# Substitutions in a minibinder against an FAD-binding domain

A helical tyrosine sat at the heart of the binding site, with aliphatic, polar and aromatic binder side chains gathered around it. It belonged to the target, an FAD-binding FR-type domain-containing protein from Actinomycetes. All structures and binding effects described here were computed rather than measured, and may be mistaken.

Target sequence: MAPPLPVTFVTVTRVERLTPHMRRVVFAADDLPAILGTEPDQQVKLYFPKPGQARPRLPEPGPDGDLMSWYQAYNDIPEDERPWMRSYTIRAHDPQARTVVVDFVLHPDGGPATRWAYSAEPGDTLGMFGPAEAFARPVPLSASIAEAGWLLLAGDATAVPAIGTLLEWLPEGARALAYIEIGDPADEQRLATRGDAEVHWIPAGTLLEAVRAARFPEGPVFAWLGGEAGTVRALRRHLTGERGVPKDAIDFTGFWRRRLSQDDAPTEEDLAEARERLAAQQA

Starting binder, 87 residues: MSERRKELLQRSQQIMLLIMRMQFGLKRVDIELIKKIVEAMTEEEVDELERLLTKIEKAVEEASPESYKYMEEFIKLFVKVLNRLKQ

Folding the sequences together gives this model.
């Protein structure tokens, strides 16, 4: 029997102002997925209710755990009732309290997720899809970290939660260089680590320049890239084309697109990335 | 499986991963299930699959929102065949 789909309704228990443009939200659920906390940067899809809904309208999972049928049912929800959705990193998990923490970047002209986060209160409910082993990275990040000579972590404010989990995962003595774009210095955070990490908080729009200028330590790098999709693609091109970093040593996530939302039509670049990921899965 | 179906299978796995990444953030898909589904298609369903894959790939090249229409039809075809396998 296939495991049930990892669709969970999560309820806000606490909201904290972490920095001026970062809200920390603690969610509780009795049925959180068992694999939470087993890897850094576990990513989920959060589903946001439409106006007037107490919780997002989502299909019931079928008894056989069939994602394609669930997705068909989701697509059949009328558009004005179908939840908005966005990818987020699970920042922390407390298995005893049955809670997860998600940090939300607050953009001035942000979409539905930003608007939700501005007004989130205890009792508010979202849908969450994931994490699940069946859909996880073919090569776990924990394995890539353990085998690397050093880590490059590069991203913008949307990537801070993921970078935080990666830094917390580092074994003592592991070396990392992190380059993080922020628009407001007040949004800098202290990111705990046992590793030997240099964290550079840099002005918006300067990430590619900073990485191009960086002096790389000797030894094999594992790179983690997250943030605006176009910037992430440019970073990856620099690493493969100019630094000689193998593609299998680079993990990357486009959390948002400058001119497009996650709901906008896929592009040739999106398909090219899917082809590469499939090839990595088959290797 | 015929060479035609092998080629359509590869394209189906690519398109399925694209859809599932967009909709759920998935890092992989069940390549064996997709294979079983494509193997079970009738010749008419294979013809429809090829039409849909071609339409999706062209729409994506053009960044056209019509890709969503064909992706929904693609998923419906897969679910139809999957449901037949479960019977």
């Amino acid at each position: 029997m296939a495991p049930p789909l990892p669709v969970t309704f999560v309820t806000v228990t606490r909201v904290e102002r972490l920095t001026p443009h970062m809200r920390r939200v603690v969610f509780a659920a009795d049925d959180l997925p068992a694999i939470l906390g087993t890897e850094p940067d576990q990513q989920v899809k959060l589903y946001f209710p439409k106006p007037g809904q107490a919780r997002p309208r989502l299909p019931e999972p079928g008894p056989d755990g069939d994602l394609m049928s669930w997705y068909q049912a989701y697509n059949d929800i009328p558009e004005d009732e179908r939840p908005w959705m966005r990818s987020y990193t699970i920042r922390a998990h407390d298995p005893q309290a049955r809670t997860v923490v998600v940090d939300f970047v607050l953009h001035p002209d942000g979409g539905p997720a930003t608007r939700w986060a501005y007004s989130a209160e205890p009792g508010d409910t979202l849908g969450m899809f994931g994490p699940a082993e069946a859909f996880a990275r073919p090569v776990p990040l924990s394995a890539s970290i353990a085998e690397a000579g050093w880590l490059l972590l590069a991203g913008d404010a949307t990537a801070v939660p993921a970078i935080g989990t990666l830094l917390e995962w580092l074994p003592e003595g592991a070396r990392a260089l992190a380059y993080i774009e922020i628009g407001d210095p007040a949004d800098e955070q202290r990111l705990a680590t046992r590793g030997d990490a240099e964290v550079h908080w840099i002005p918006a729009g300067t990430l590619l320049e900073a990485v191009r200028a960086a002096r790389f330590p000797e030894g094999p790098v594992f790179a983690w890239l997250g943030g605006e999709a176009g910037t992430v693609r440019a970073l990856r091109r620099h690493l493969t084309g100019e630094r000689g970093v193998p593609k299998d040593a680079i993990d990357f996530t486009g959390f948002w697109r400058r001119r497009l939302s996650q709901d906008d039509a896929p592009t040739e670049e999106d398909l090219a990335e899917a082809r590469e990921r499939l090839a990595a899965q088959q290797a | 499986m015929s060479e035609r179906r092998k080629e359509l299978l590869q394209r189906s796995q690519q398109i399925m991963l694209l859809i599932m990444r967009m909709q759920f953030g998935l890092k992989r898909v069940d390549i064996e299930l997709i294979k079983k589904i494509v193997e079970a298609m009738t010749e008419e369903e294979v013809d429809e699959l090829e039409r849909l894959l071609t339409k999706i790939e062209k729409a994506v090249e053009e960044a056209s929102p019509e890709s969503y229409k064909y992706m929904e039809e693609f998923i419906k075809l897969f679910v139809k065949v999957l449901n037949r396998l479960k019977q």

That tyrosine, Tyr71, formed a largely nonpolar patch with target residues Leu67, Met68, Trp70 and Phe129. The site also included a loop around Pro266 and the target's C-terminal helix, where leucines lay among charged residues. The binder met these surfaces mainly through its first and fourth helices. Each candidate was compared with the parent sequence, meaning the best design up to that point.

## 1. I37M

Ile37, in the binder's second helix, only grazed target Met68. Replacing it with methionine left predicted affinity essentially unchanged, and the parent sequence was retained.

Met37 rested against target Met68, while binder Phe78 lost its contact with the same residue. One nonpolar contact may simply have replaced another.

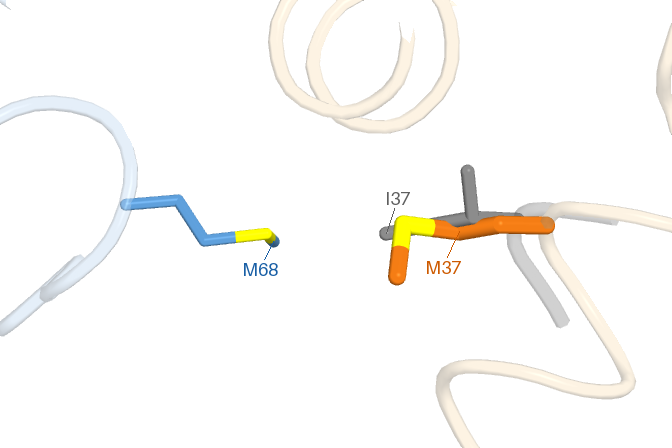
I37M beside target Met68, with the old side chain in gray, the new one in orange and the target in blue. In every panel, a dashed line is a polar contact in that particular model; some don't hold up in repeat predictions, and the text doesn't count them.

## 2. V60A

In the third helix, binder Val60 lay against target Pro266, Thr267 and Leu271 and shared a backbone hydrogen bond with Glu268. The alanine candidate drew level in the prediction and was not kept.

Ala60 gave up the packing but preserved the hydrogen bond, which needed no side chain. Small shifts elsewhere, including binder Glu57 settling against target Leu271, may have compensated.

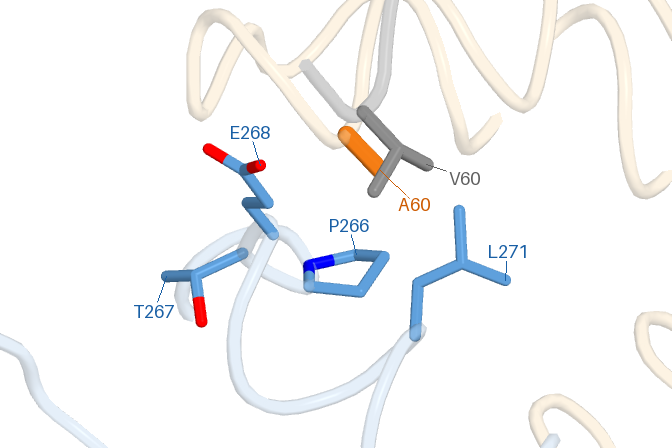
V60A with target Pro266, Thr267, Glu268 and Leu271.

## 3. L17T and V79E

This candidate altered both main binding helices. In the first, binder Leu17 had touched target Ala274, Arg277 and Leu278; in the fourth, Val79 had touched target Met68, Ser69 and Gln72. The result was a large predicted loss, and both substitutions were discarded.

Thr17 reached only target Ala274. Glu79 formed a hydrogen bond to target Ser69, but lost the valine's packing and brought a negative charge near target Asp66. Reduced nonpolar burial and charge repulsion were both plausible causes, though their shares could not be separated.

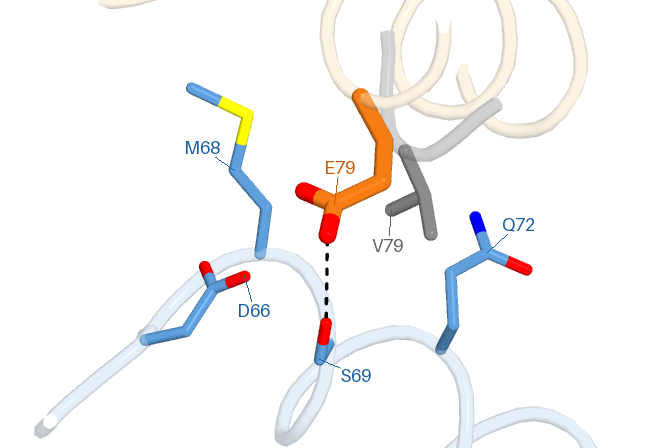
V79E with target Asp66, Met68, Ser69 and Gln72.

## 4. Q13L

Gln13, in the binder's first helix, leaned on target Leu278 and made a hydrogen bond to Gln282. With leucine in its place the modelled interface improved, and this candidate became the parent sequence.

Leu13 stayed against target Leu278, while binder Gln10 took over the hydrogen bond to Gln282 and binder Ile31 met target Gln281. The likely advantage was a better nonpolar partner for Leu278, obtained without leaving Gln282 unpaired.

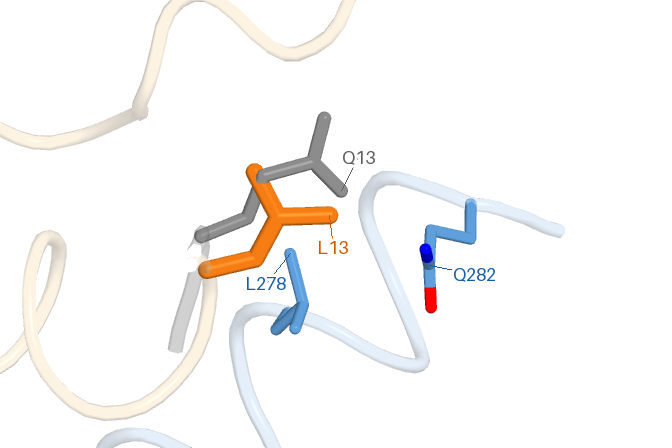
Q13L with target Leu278 and Gln282.

## 5. Q23N and I75V

Both substitutions shortened a side chain by one carbon. Binder Gln23, in the first helix, had contacted target Tyr71 and Met85, and Ile75, in the fourth, had contacted target Met68 and Tyr71. Predicted affinity held steady, so neither was adopted.

Asn23 and Val75 kept the same partners, suggesting that these positions had some latitude in side-chain length.

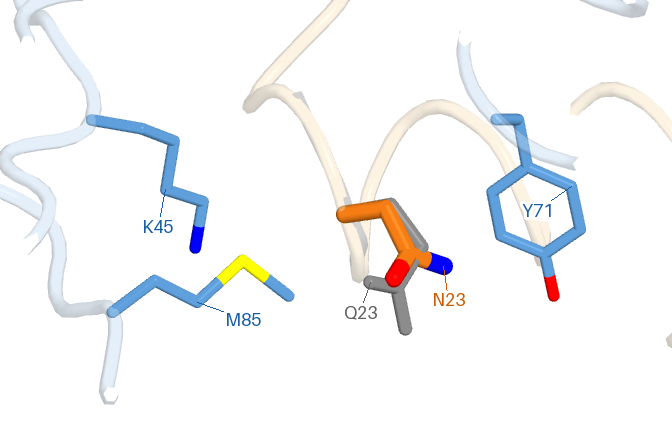
Q23N with target Lys45, Tyr71 and Met85.

## 6. R21M and L26V

Binder Arg21, in the first helix, formed a salt bridge with target Glu273 but also pressed against the positively charged target Arg277. Leu26, in the following loop, touched target Phe135. The double substitution outperformed the parent sequence in silico and was carried forward alongside Q13L.

Met21 lay along target Glu273, Ala274 and Arg277, and Val26 remained on Phe135. New hydrogen bonds linked binder Gln23 to target Tyr71, and binder Lys27 to target Thr253 and the backbone of Phe252. Charged side chains have nonpolar stems, and methionine may have covered these while relieving the repulsion between arginines. This candidate alone could not assign the gain to either substitution.

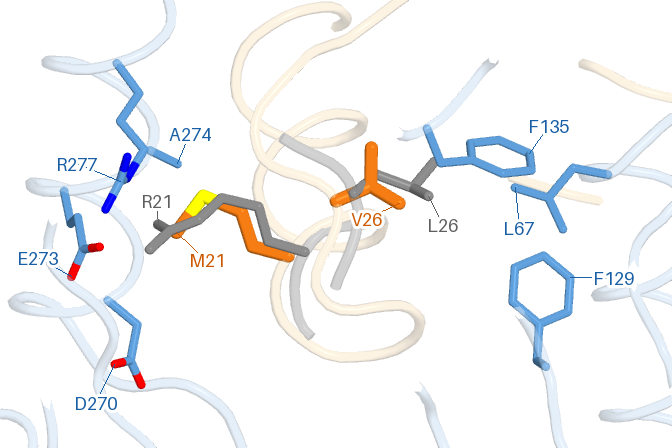
R21M and L26V with target residues including Phe135, Glu273, Ala274 and Arg277.

## 7. Q14E

From the first helix, binder Gln14 hydrogen-bonded to target Arg275 and rested against both it and Leu278. Glutamate brought neither a predicted gain nor a loss, and the parent sequence stood.

Glu14 kept the packing and formed a salt bridge with Arg275. A charged group is costlier to strip of water, which may have cancelled the added attraction.

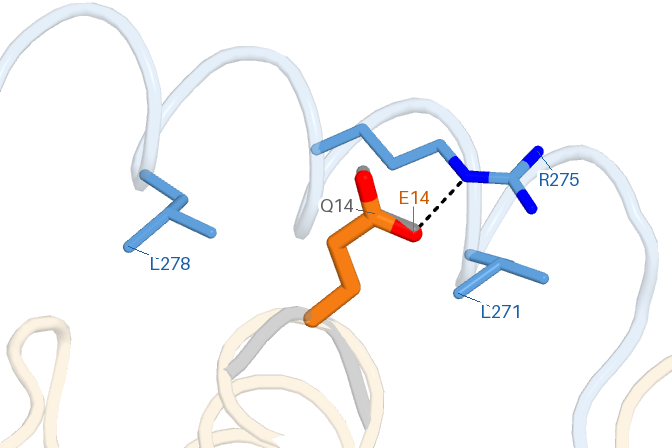
Q14E with target Leu271, Arg275 and Leu278.

## 8. L18R

One helical turn further along, binder Leu18 nestled among target Pro266, Asp270 and Leu271. Predicted affinity decreased with arginine there, and the substitution was dropped.

Arg18 made a salt bridge with target Asp270, but left Pro266 and Leu271 and approached the like charge of target Arg257. Binder Met22 also lost contact with Pro266. The ion pair apparently could not repay the lost packing and the repulsion.

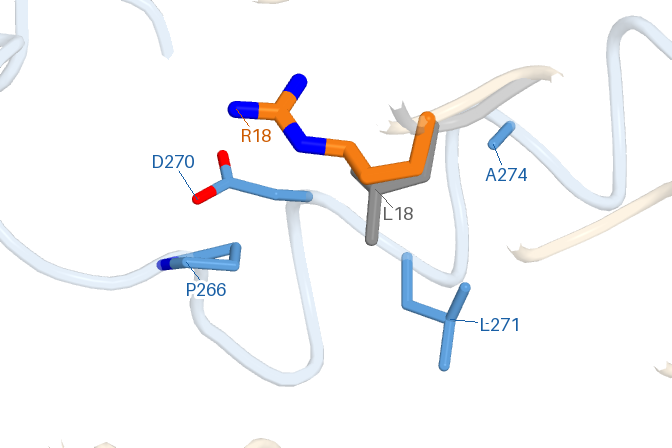
L18R with target Pro266, Asp270, Leu271 and Ala274.

## 9. V26L and T54N

Binder Val26, which touched target Phe135, reverted to leucine, while Thr54, a third-helix residue with no persistent target contact, became asparagine. The candidate matched the parent sequence in silico and did not replace it.

Leu26 again met Phe135, and Asn54 found no stable partner. Provided that T54N was neutral, either side chain served at position 26, pointing to R21M as the likelier source of the gain in candidate 6.

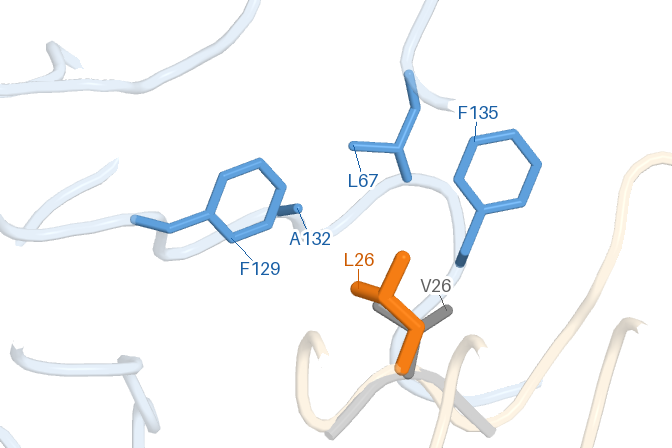
V26L with target Leu67, Phe129, Ala132 and Phe135.

## 10. F24Y

At the end of the first helix, binder Phe24 sat among target Leu67, Trp70, Tyr71 and Phe129. Tyrosine added only a hydroxyl group to the ring. This candidate came out behind in the prediction and was set aside.

Tyr24 kept the same neighbors, but hydrogen bonds were lost between binder Gln23 and target Tyr71, and between binder Tyr68 and the backbone of target Asp263. The ring's own contacts did not explain the loss, although a hydroxyl might have been poorly accommodated in so nonpolar a pocket.

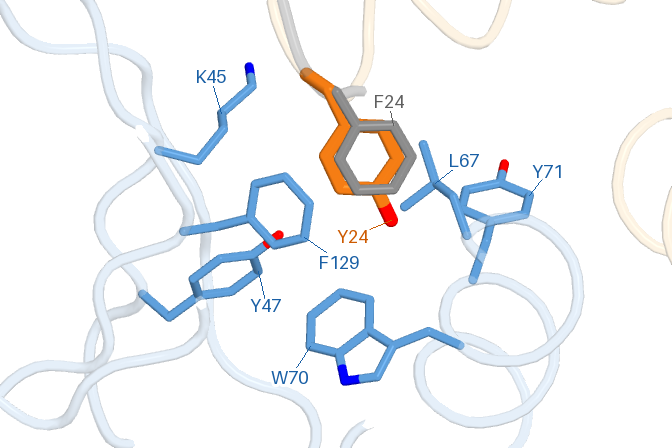
F24Y with target Lys45, Tyr47, Leu67, Trp70, Tyr71 and Phe129.

## 11. I75D

In the parent sequence, Ile75 of the fourth helix now lay against target Tyr71 and Gln72. Aspartate made no appreciable difference to predicted affinity, and isoleucine stayed.

Asp75 touched target Met68 and Tyr71 and hydrogen-bonded to the backbone of Gln72. Together with the earlier tolerance of valine, this suggested a partly exposed position where a charge could remain hydrated.

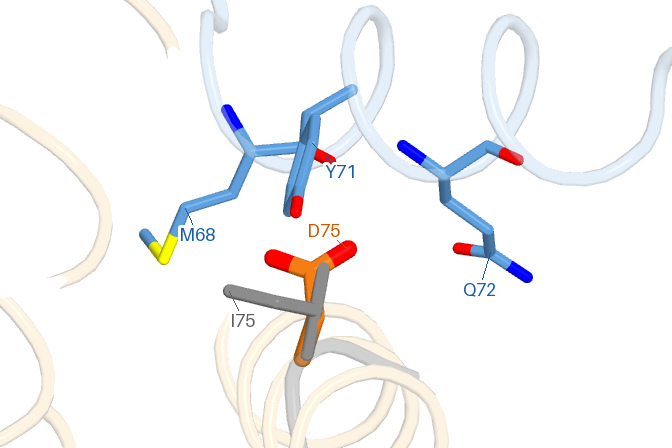
I75D with target Met68, Tyr71 and Gln72.

## 12. F24Y and R28Y

Here tyrosine replaced both binder Phe24, in its aromatic pocket, and the loop residue Arg28, which touched target Pro138 and Gln281. The modelled interface deteriorated, and neither substitution was kept.

Tyr28 retained the arginine's partners and added target Arg137. Tyr24, however, held only target Tyr71, losing Leu67, Trp70 and Phe129. Because F24Y had also underperformed alone, a poor match between hydroxyl and pocket was again the likely cause. The effect of R28Y itself remained unknown.

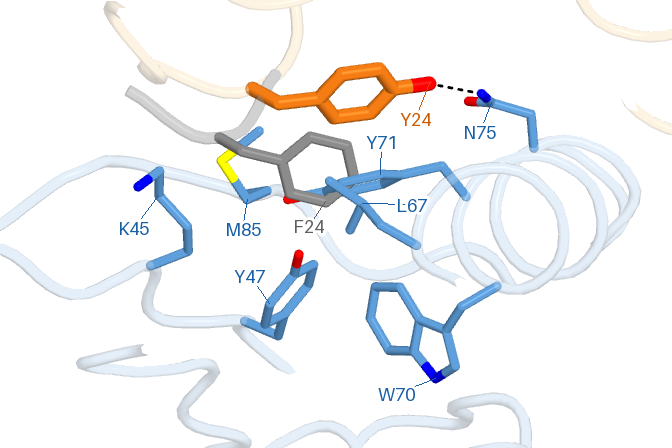
F24Y with target Lys45, Tyr47, Leu67, Trp70, Tyr71, Asn75 and Met85.

## 13. I15L

Ile15, in the binder's first helix, made only glancing contact with target Leu271. Exchanging it for its isomer left the prediction about where it had been, and the parent sequence was unchanged.

Leu15 had no lasting contact with the target, so the position probably lay too far toward the edge for branching to matter.

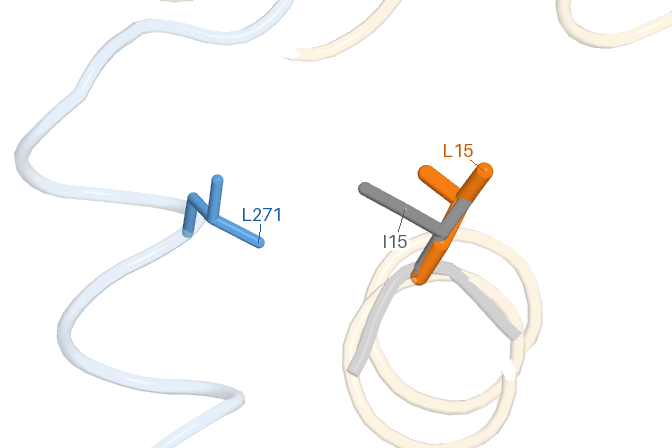
I15L with target Leu271.

## 14. E72R

This substitution reversed the charge of binder Glu72, a fourth-helix residue resting on target Asn75. The candidate finished about even in the prediction and was not adopted.

Arg72 kept that contact and came near target Arg82. Surrounding water may have screened the like charges.

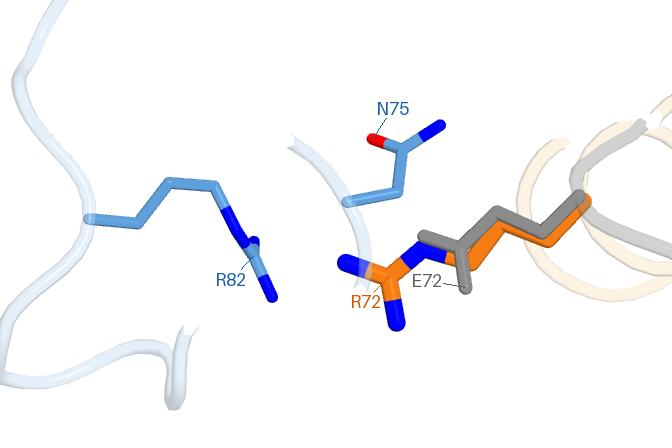
E72R with target Asn75 and Arg82.

## The resulting design

The best design was candidate 6, which carried Q13L, R21M and L26V. It came out far ahead of the starting binder in the prediction, and its interface was modelled with confidence.

Final sequence: MSERRKELLQRSLQIMLLIMMMQFGVKRVDIELIKKIVEAMTEEEVDELERLLTKIEKAVEEASPESYKYMEEFIKLFVKVLNRLKQ

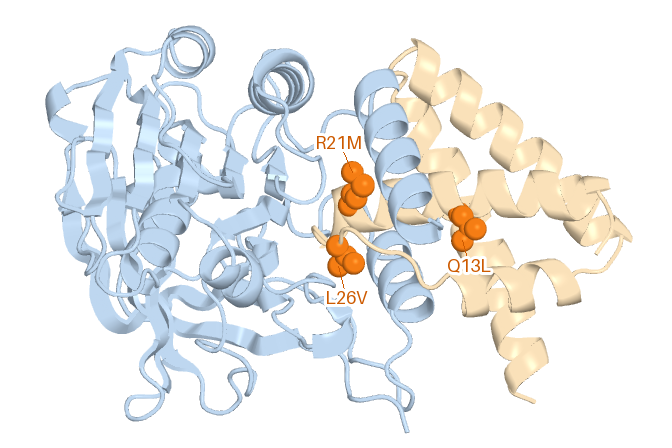
The final complex, with the target in pale blue, the binder in pale orange and the side chains that differ from the start as orange spheres.

## What the predictions favored

Against this target, the predictions favored a nonpolar face on the binder's first helix: Leu13 and Leu17 against target Leu278, Leu18 against Pro266 and Leu271, and Met21 along Glu273, Ala274 and Arg277. At binder position 24 they preferred phenylalanine to tyrosine for the pocket lined by target Leu67, Trp70, Tyr71 and Phe129. On the fourth helix, valine at position 79 appeared to suit the surface around target Met68. Single substitutions supported the choices at positions 13, 18 and 24, whereas those at 17, 21 and 79 were inferred from pairs.

Binder positions 14, 15, 23, 26, 37, 54, 60, 72 and 75 tolerated the alternatives tried, and neither Glu14 nor Arg18 turned a new salt bridge into a predicted gain. The changes to avoid were a hydroxyl on the ring at position 24, a positive charge in place of Leu18 near target Arg257, and, at least in combination, a short polar residue at position 17 and a negative charge at position 79 beside target Asp66.